Student: The target is the transcription elongation factor GreA/GreB C-terminal domain-containing protein from a Verrucomicrobiota bacterium.

Target sequence: MSRAFVREDVDPPERSGRKRSASGLPPGAVNYITARGAARLQAELAGSCAVGDKSERTTELKRILGSVKIVEPPDGSSKSVSFGATVSLRDPHDKTETHTIVGVDELDLEPDAVSWISPLGKALLASQLGDRITLEDGRTVKIVKIE

Starting nanobody sequence: QVQLQESGGGLVQAGGSLRLSCAASGGTISDYNMAWFRQAPGKAREFAAGIVVIPNVTDYEDSVKGRFTISRDNAKNTMYLQMNSLKPEDTAVYYCAARVSDPFYPDWNDKNFAYWGKGTQVTVSS

Backbone model:
Amino acid sequence: MSRAFVREDVDPPERSGRKRSASGLPPGAVNYITARGAARLQAELAGSCAVGDKSERTTELKRILGSVKIVEPPDGSSKSVSFGATVSLRDPHDKTETHTIVGVDELDLEPDAVSWISPLGKALLASQLGDRITLEDGRTVKIVKIE
Amino acid sequence: QVQLQESGGGLVQAGGSLRLSCAASGGTISDYNMAWFRQAPGKAREFAAGIVVIPNVTDYEDSVKGRFTISRDNAKNTMYLQMNSLKPEDTAVYYCAARVSDPFYPDWNDKNFAYWGKGTQVTVSS
């Protein structure tokens, strides 16, 4: 069965233009991160500490790494889209695009990153291989690969 | 109201494997955070393994991590618990349980689960 990307009838409070907070999560939500993303942030922090950097970024890295729950890669046996998966989508014109579903604190670190709490991320996470979803641009796409 | 029925329990030697199934009816398992709890003789019921619906992440109690694998098949409306490298300490009644999903705040406290199976006995002999 196709799965549609749900349109919101009511826009969330104005949030465009403001800097994303370190978590960007609703209160009480778990701050998930992929193992790869965590390793990248750990390496960045280690490098900053080695040169004595005291910047806002270094402070933020310590806060993030103290708050995250690290998720190991999916074991590859499931047809369901999971956190950390890369999903290939095929549009009606046979063009393919990919999205990797990641935590909010690794969006800048991962190619084709999609936040797990975004509308697209939520729609993908509700889906299985072969499902169809409707993107916000109106295209109906099919999930053709989960890796 | 979702109804849950476990199967697959039994007697197995230490080091062996079992696969538990939790078949759901009257509701769709992808609408719920789902979990396996277990209760050993003389002990409180404890969380063993769970699936957070969004972001479709599994979670495990430390003593079973690496040995147990929870999964689901939405087309069959069934949750599974693959239990490998079983130990006598895994002897318990295993329950599947469900609650209405909270995609941002998983809660494995058994008091917050509304729907329960009747349980299936797993016995691991030395």
């Amino acid at each position: 069965m196709s799965r549609a990307f749900v349109r919101e009838d009511v826009d969330p409070p104005e949030r465009s233009g403001r800097k994303r907070s370190a978590s960007g999560l609703p209160p009480g939500a778990v701050n998930y991160i992929t193992a790869r993303g965590a390793a990248r942030l750990q390496a960045e922090l280690a490098g900053s500490c080695a040169v004595g950097d005291k910047s806002e970024r270094t402070t933020e890295l310590k806060r993030i790494l103290g708050s995250v729950k690290i998720v190991e890669p999916p074991d590859g046996s499931s047809k369901s889209v999971s956190f950390g998966a890369t999903v290939s989508l095929r549009d009606p014109h046979d063009k393919t695009e990919t999205h990797t579903i990641v935590g909010v604190d690794e969006l800048d670190l991962e190619p084709d990153a999609v936040s797990w709490i975004s509308p697209l991320g939520k729609a993908l996470l509700a889906s299985q291989l072969g499902d169809r979803i409707t993107l916000e641009d109106g295209r109906t796409v099919k999930i053709v690969k989960i890796e | 109201q979702v109804q849950l029925q476990e199967s697959g329990g039994g007697l197995v030697q230490a080091g062996g494997s079992l696969r538990l199934s939790c078949a759901a009816s009257g509701g769709t398992i992808s609408d719920y955070n789902m979990a396996w709890f277990r209760q050993a003789p003389g002990k409180a019921r404890e969380f063993a393994a769970g699936i957070v619906v969004i972001p479709n992440v599994t979670d495990y109690e430390d003593s079973v991590k690496g040995r147990f694998t929870i999964s689901r098949d939405n087309a069959k409306n069934t949750m599974y618990l693959q239990m490998n490298s079983l130990k006598p300490e895994d002897t318990a009644v295993y329950y599947c349980a469900a609650r209405v999903s909270d995609p941002f705040y998983p809660d494995w406290n058994d008091k917050n689960f509304a729907y329960w199976g009747k349980g299936t006995q797993v016995t691991v002999s030395s």

Tutor: All the structures and binding effects here come from computer prediction, not from laboratory measurement.

Student: Numbering sequentially along each chain, what does p.Ile54Thr + p.Asn56Val do in the nanobody's CDR2?

Tutor: Computed binding goes down. Ile54 only grazes the target's Trp116 and Leu125, but Asn56 hydrogen-bonds to the target's Ser82 and Val81 backbone. Valine's side chain cannot make those bonds, which may explain the loss, though either substitution could contribute. The variant has no reliable placement on the target.

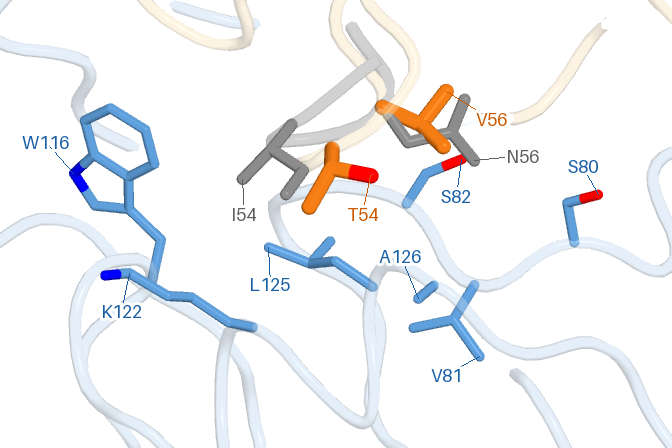
p.Ile54Thr + p.Asn56Val overlaid on the earlier pose near Val81, Ser82 and Trp116, with old side chains gray, new ones orange and target residues blue. Only one of the repeated predictions is pictured each time, with dashes for its possible hydrogen bonds; the description keeps to bonds found in a majority of the models.

Student: What about p.Pro55Tyr alone?

Tutor: It is predicted to be harmful. Pro55 nestles among the target's Tyr32, Phe83, Trp116 and Leu125, and its backbone hydrogen-bonds to that of Phe83. With tyrosine, no trustworthy complex emerges. Proline is compact and restrains its loop, so both shape and stiffness may matter.

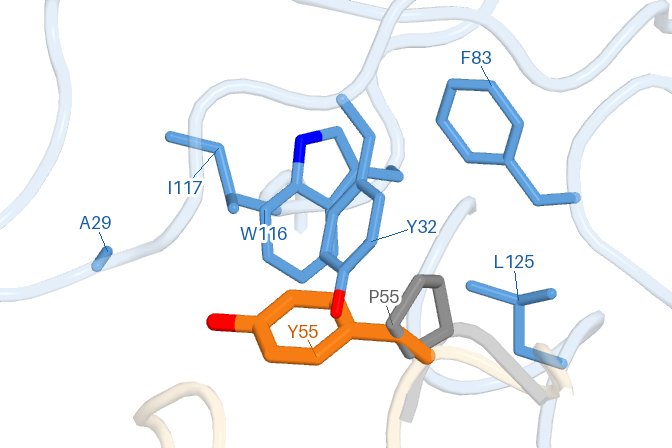
p.Pro55Tyr overlaid on the earlier pose, among the target's Tyr32, Phe83, Trp116 and Leu125.

Student: And p.Asn56Asp + p.Asp59Glu?

Tutor: Computed binding goes down, and the docking becomes uncertain. Aspartate lacks the amide hydrogen that Asn56 can donate to the target's Val81 backbone. Asp59 forms a salt bridge with the target's Lys69; glutamate keeps the charge but lengthens the reach. Either could be responsible.

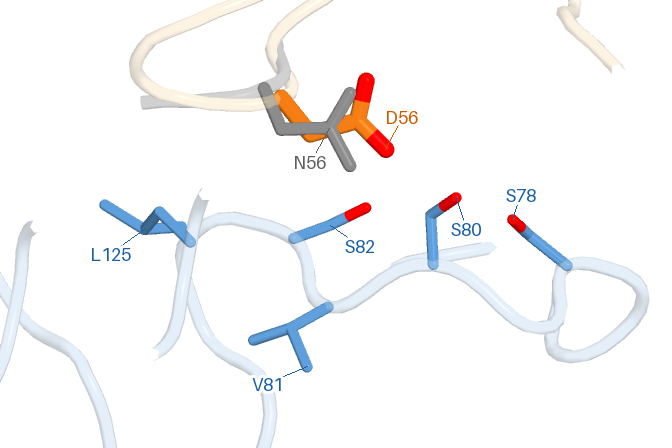
p.Asn56Asp overlaid on the earlier pose, near the target's Ser80, Val81 and Ser82.

Student: How does p.Ile54Tyr + p.Pro103Leu fare?

Tutor: Computed binding goes up sharply. Both old residues only skim the target's Trp116. Tyr54 rests against Trp116, Lys122 and Leu125 and hydrogen-bonds to the Trp116 backbone. Leu103, in CDR3, meets the target's Pro26, Ala29 and Trp116. It also forms a backbone hydrogen bond with Val30, which needs an amide hydrogen if it acts as donor, something proline lacks.

Nearby, the binder's Phe104 moves from the target's Pro26 and Ala29 toward Gly28, Tyr105 reaches Tyr32 and Lys69, and Pro106 leaves Val30. Fuller coverage of Trp116 plausibly helps, but the credit belongs to the pair. This variant becomes the incumbent, the design to beat.

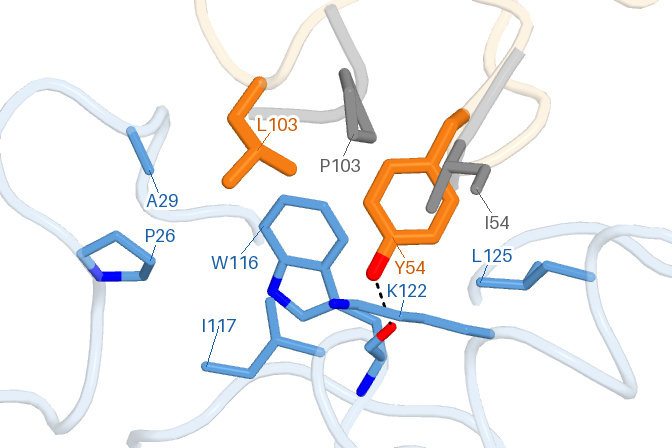
p.Ile54Tyr + p.Pro103Leu with the target's Pro26, Ala29, Trp116, Lys122 and Leu125.

Student: What happens with p.Val52Ile + p.Pro106Tyr?

Tutor: The pair is predicted to be helpful and is carried forward. Ile52 in CDR2 brushes the target's Tyr32 just as valine did. Tyr106 in CDR3 lightly meets the target's Val30, where proline had no lasting contact, while the binder's Tyr105 loses Tyr32 and Lys69. These contacts don't explain the gain.

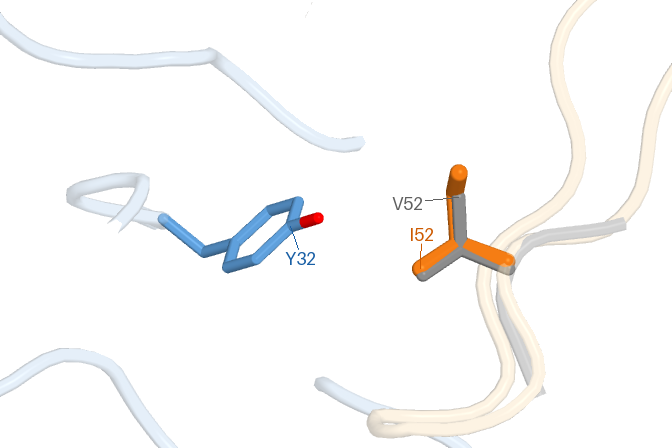
p.Val52Ile beside the target's Tyr32.

Student: From that incumbent, what does p.Tyr54Trp + p.Pro55Ile do?

Tutor: Computed binding goes down steeply, with no dependable placement. Tryptophan lacks the hydroxyl that Tyr54 can offer the target's Trp116 backbone, and isoleucine replaces proline's ring beside the target's Phe83. Both are bulkier, so crowding is possible.

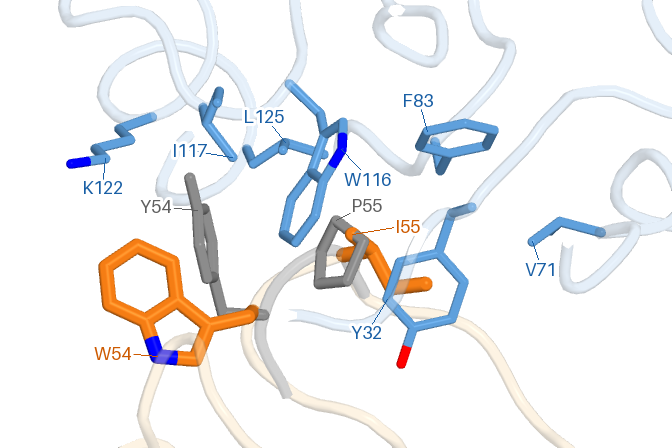
p.Tyr54Trp + p.Pro55Ile among the target's Tyr32, Phe83, Trp116 and Leu125.

Student: And p.Phe104Val + p.Tyr106Trp in CDR3?

Tutor: That is predicted to be harmful. Phe104 lies against the target's Gly28 and Ala29, whereas the smaller valine only grazes Gly28. Trp106 loses tyrosine's light contact with the target's Val30. The binder's Leu103 also gives up Ala29 and its backbone bond to Val30, suggesting that these neighbours help hold it in place.

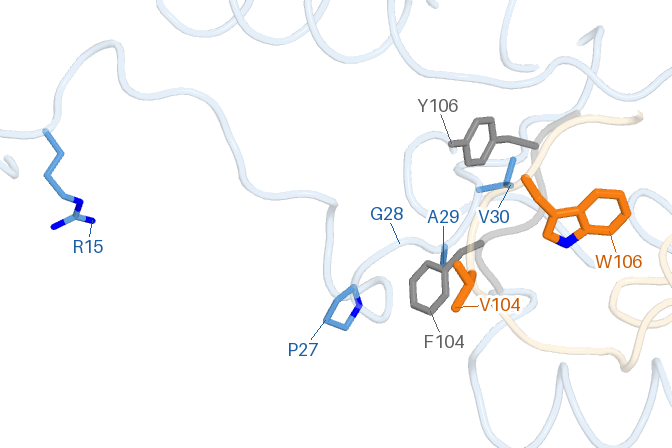
p.Phe104Val + p.Tyr106Trp near the target's Gly28, Ala29 and Val30.

Student: What about p.Ile52Phe + p.Pro55Met?

Tutor: Computed binding goes down a long way, and the complex is too uncertain to read. Phenylalanine adds bulk where Ile52 just brushes the target's Tyr32. Methionine is hydrophobic, but its flexible chain may be a poor substitute for proline amid the target's aromatic rings.

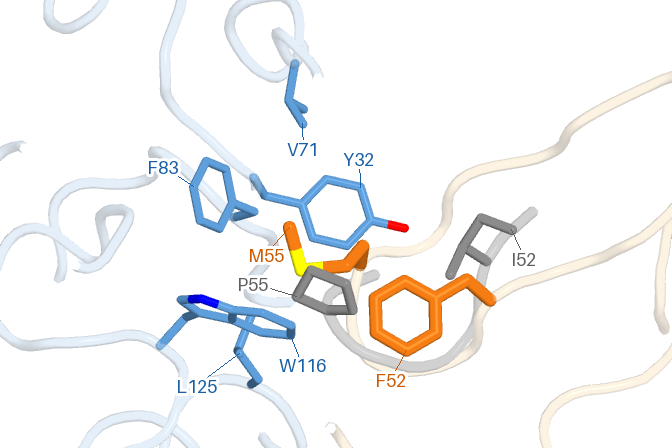
p.Ile52Phe + p.Pro55Met near the target's Tyr32, Phe83 and Trp116.

Student: Does p.Ile52Met + p.Pro55Trp behave differently?

Tutor: It too is predicted to be very harmful, without a credible docking. Ile52 has little direct contact to lose, while tryptophan must fit where the small Pro55 meets the target's Tyr32, Phe83 and Trp116. I suspect position 55, given the result with tyrosine alone, but Met52 may contribute.

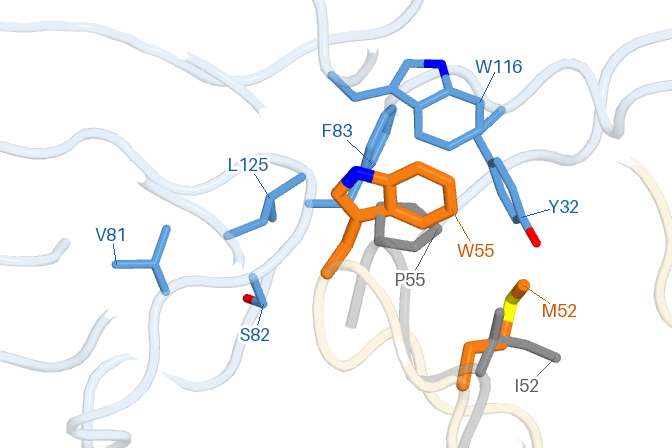
p.Ile52Met + p.Pro55Trp overlaid on the earlier pose, near the target's Tyr32, Phe83 and Trp116.

Student: What does p.Val57Glu do?

Tutor: Computed binding goes down heavily from this one substitution. Val57, in CDR2, sits against the target's Val71 and Phe83; with glutamate, no reliable complex is found. The likely reason is that a carboxylate would give up water to lie on this greasy patch and get little in return.

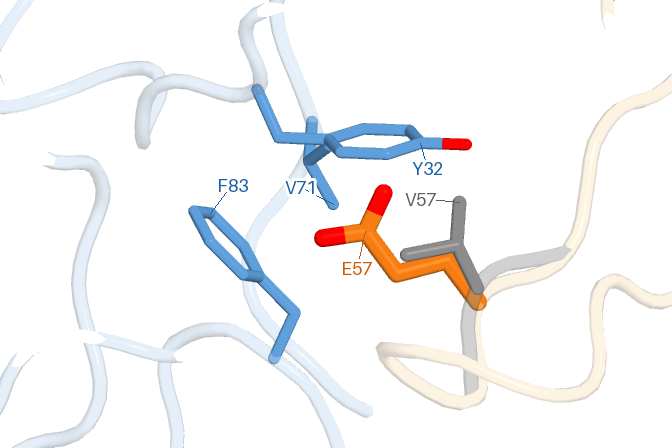
p.Val57Glu overlaid on the earlier pose, beside the target's Tyr32, Val71 and Phe83.

Student: How about p.Asp59Ser + p.Phe104Leu?

Tutor: The pair is predicted to be strongly harmful, leaving the placement unresolved. Neutral serine cannot keep Asp59's salt bridge with the target's Lys69, and leucine lacks the flat ring that Phe104 lays over the target's Gly28 and Ala29. The two effects cannot be separated.

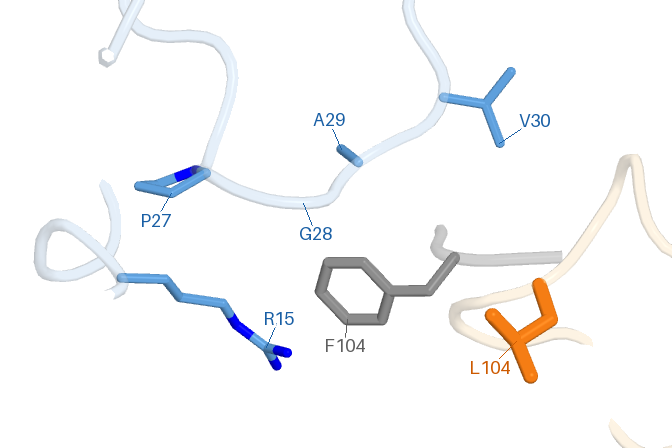
p.Phe104Leu overlaid on the earlier pose, near the target's Gly28, Ala29 and Val30.

Student: And p.Pro55Met + p.Asn56Ser?

Tutor: Computed binding goes down greatly, again with no trustworthy arrangement. Pro55 and Asn56 together hold the target's loop from Val81 to Phe83. Methionine removes proline's restraint, and serine, though polar, may be too short to reach the Val81 backbone.

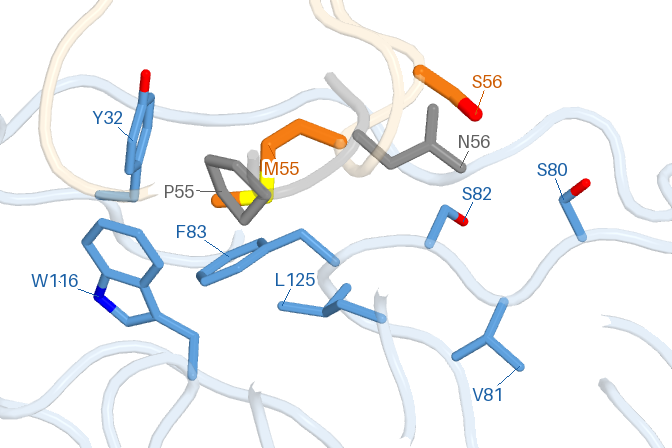
p.Pro55Met + p.Asn56Ser near the target's Val81, Ser82, Phe83 and Trp116.

Student: What is the result of p.Val57Met + p.Leu103Tyr?

Tutor: It is predicted to be very harmful. Tyr103 keeps leucine's contacts, adds the target's Ile117 and Lys122, and hydrogen-bonds to Lys122. But Met57 trades the target's Val71 and Phe83 for Tyr32, and the nanobody shifts.

The binder's Ser30 and Val53 now meet the target's Ala126, and its Arg72 bonds to the Leu125 backbone. Meanwhile Tyr54 loses its hydrogen bond to Trp116, and Pro55 leaves Leu125. The new contacts apparently don't make up for disturbing CDR2.

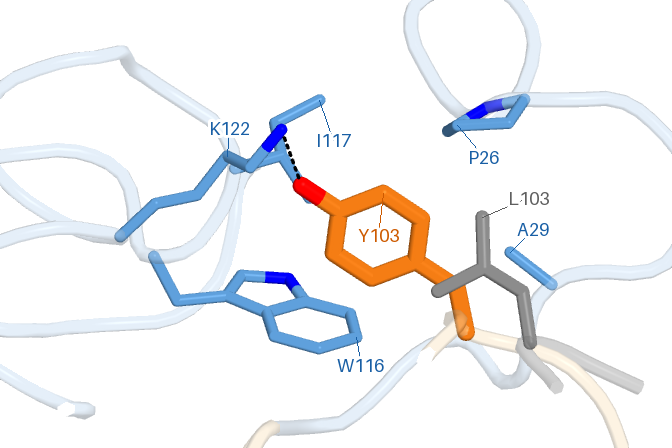
p.Leu103Tyr with the target's Pro26, Ala29, Trp116, Ile117 and Lys122.

Student: What about p.Leu103Phe + p.Tyr106Pro?

Tutor: Computed binding goes down markedly. Phe103 also reaches the target's Ile117 and Lys122, but loses Ala29 and the backbone bond to Val30. Pro106 makes no lasting contact. The nanobody shifts toward the target's Ala126 again, with the same losses at Tyr54 and Pro55, and Asn56 leaves the target's Ser82. Both shifted variants have an aromatic ring at 103, which suggests it is too large, although neither isolates it.

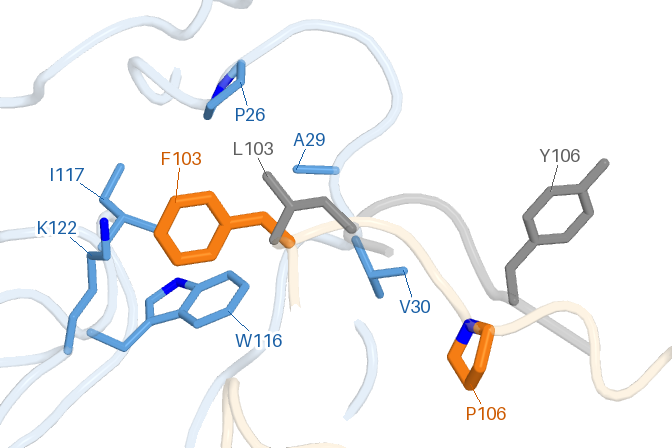
p.Leu103Phe + p.Tyr106Pro near the target's Pro26, Val30, Trp116 and Lys122.

Student: And p.Ile52Asn + p.Tyr54Ile?

Tutor: This is predicted to be severely harmful, and the docking is unreliable. Asparagine puts a polar group where Ile52 brushes the target's Tyr32. Returning to isoleucine at 54 removes the ring and hydroxyl that engage the target's Trp116, Lys122 and Leu125. Both could matter.

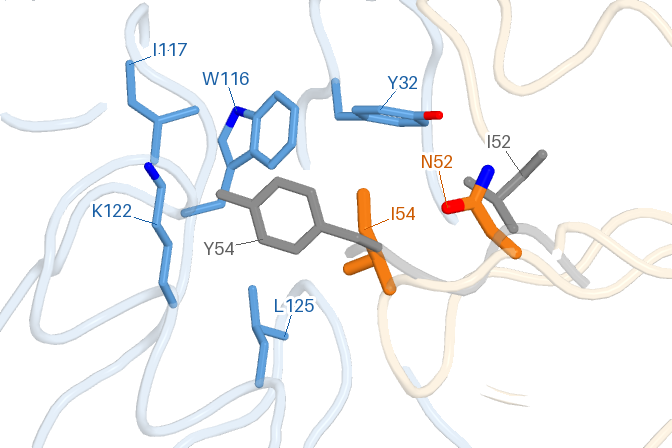
p.Ile52Asn + p.Tyr54Ile overlaid on the earlier pose, near the target's Tyr32, Trp116 and Leu125.

Student: What does p.Asn112Asp do?

Tutor: Computed binding goes up, and this variant becomes the incumbent. Neither residue at this CDR3 position has a persistent contact with the target. Elsewhere, the binder's Tyr106 settles against the target's Val30, and Leu103 loses Ala29. The added charge might alter the loop's shape, but the contacts give no clear explanation.

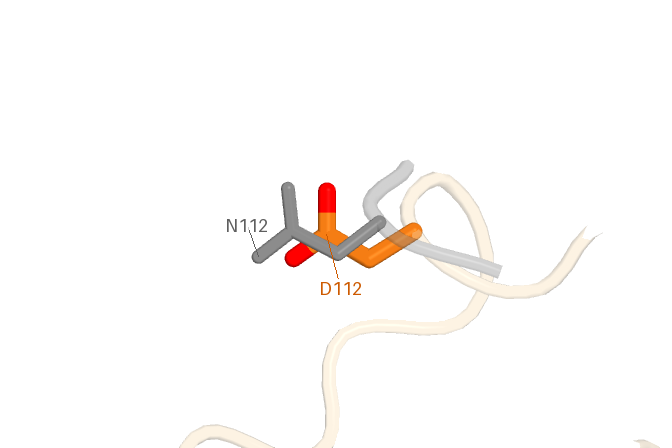
p.Asn112Asp, with no target residue near enough to be drawn.

Student: How does p.Tyr54Gln + p.Leu103Thr compare with that?

Tutor: Computed binding goes down substantially, with no credible placement. Tyr54 and Leu103 both cover the target's Trp116. Glutamine can hydrogen-bond but has no ring, and threonine is shorter and more polar than leucine, so the pair probably strips away much of that hydrophobic cover.

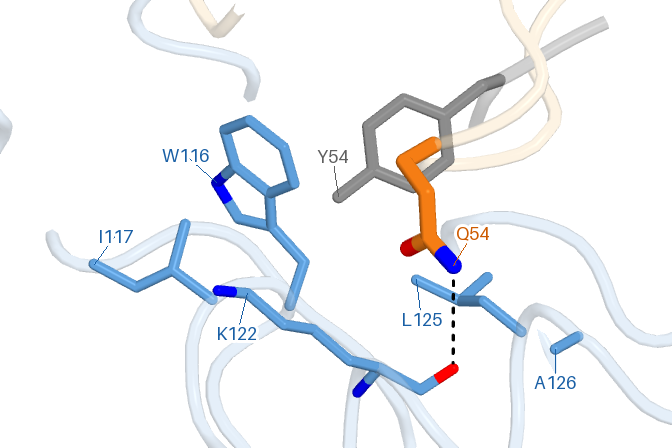
p.Tyr54Gln near the target's Trp116, Lys122 and Leu125.

Student: And p.Tyr54Ile + p.Phe104Gly?

Tutor: The pair is predicted to be harmful. Ile54 still meets the target's Trp116, but loses the hydrogen bond and the contacts with Lys122 and Leu125. Gly104 only skims the target's Gly28, Ala29 and Val30. The nanobody shifts, and its Leu103 regains Ala29. This loss is smaller than when Ile54 came with Asn52, hinting that Asn52 added to that one.

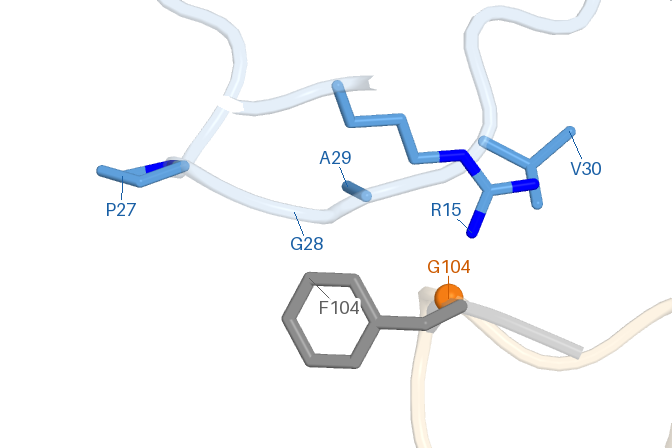
p.Phe104Gly near the target's Gly28, Ala29 and Val30.

Student: Which design comes out best overall?

Tutor: The one carrying p.Val52Ile + p.Ile54Tyr + p.Pro103Leu + p.Pro106Tyr + p.Asn112Asp. Its computed binding is far above that of the start, and its interface is confidently predicted.

Final sequence: QVQLQESGGGLVQAGGSLRLSCAASGGTISDYNMAWFRQAPGKAREFAAGIIVYPNVTDYEDSVKGRFTISRDNAKNTMYLQMNSLKPEDTAVYYCAARVSDLFYYDWNDKDFAYWGKGTQVTVSS

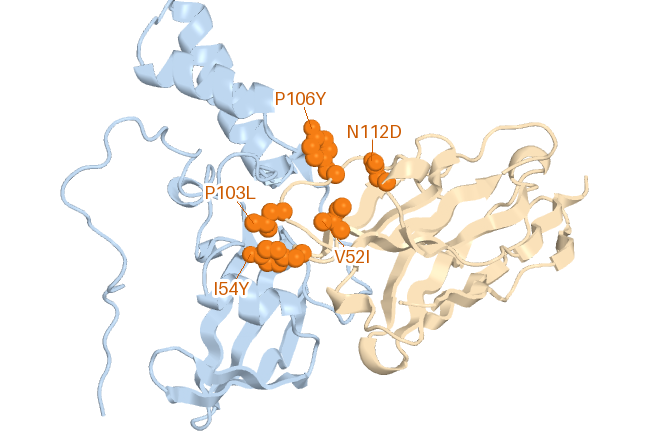
The whole final complex, with the target pale blue, the binder pale orange and side chains that differ from the start as orange spheres.

Student: So what does this target want from a binder?

Tutor: The predictions favor covering its hydrophobic surface around Trp116 and Phe83 while hydrogen-bonding to nearby backbone. In CDR2, that means tyrosine at 54 against the target's Trp116, Lys122 and Leu125, and compact proline at 55 among Tyr32, Phe83, Trp116 and Leu125. Alongside them, an asparagine amide at 56 serves the target's Val81 backbone, a small hydrophobic valine at 57 suits Val71 and Phe83, and aspartate at 59 pairs with Lys69.

In CDR3, they favor leucine at 103, against the target's Pro26 and Trp116 and backbone-bonded to Val30, with phenylalanine at 104 over Gly28 and Ala29. Tyrosine at 106 meets the target's Val30 and Lys69 in the final design. Ile52 and Asp112 are also retained, though their roles are unclear.

The clearest things to avoid are replacing Pro55 and putting a negative charge at 57. On evidence from paired substitutions only, the predictions also disfavor aromatic rings at 103, smaller side chains at 104, and giving up Tyr54, Asn56 or Asp59.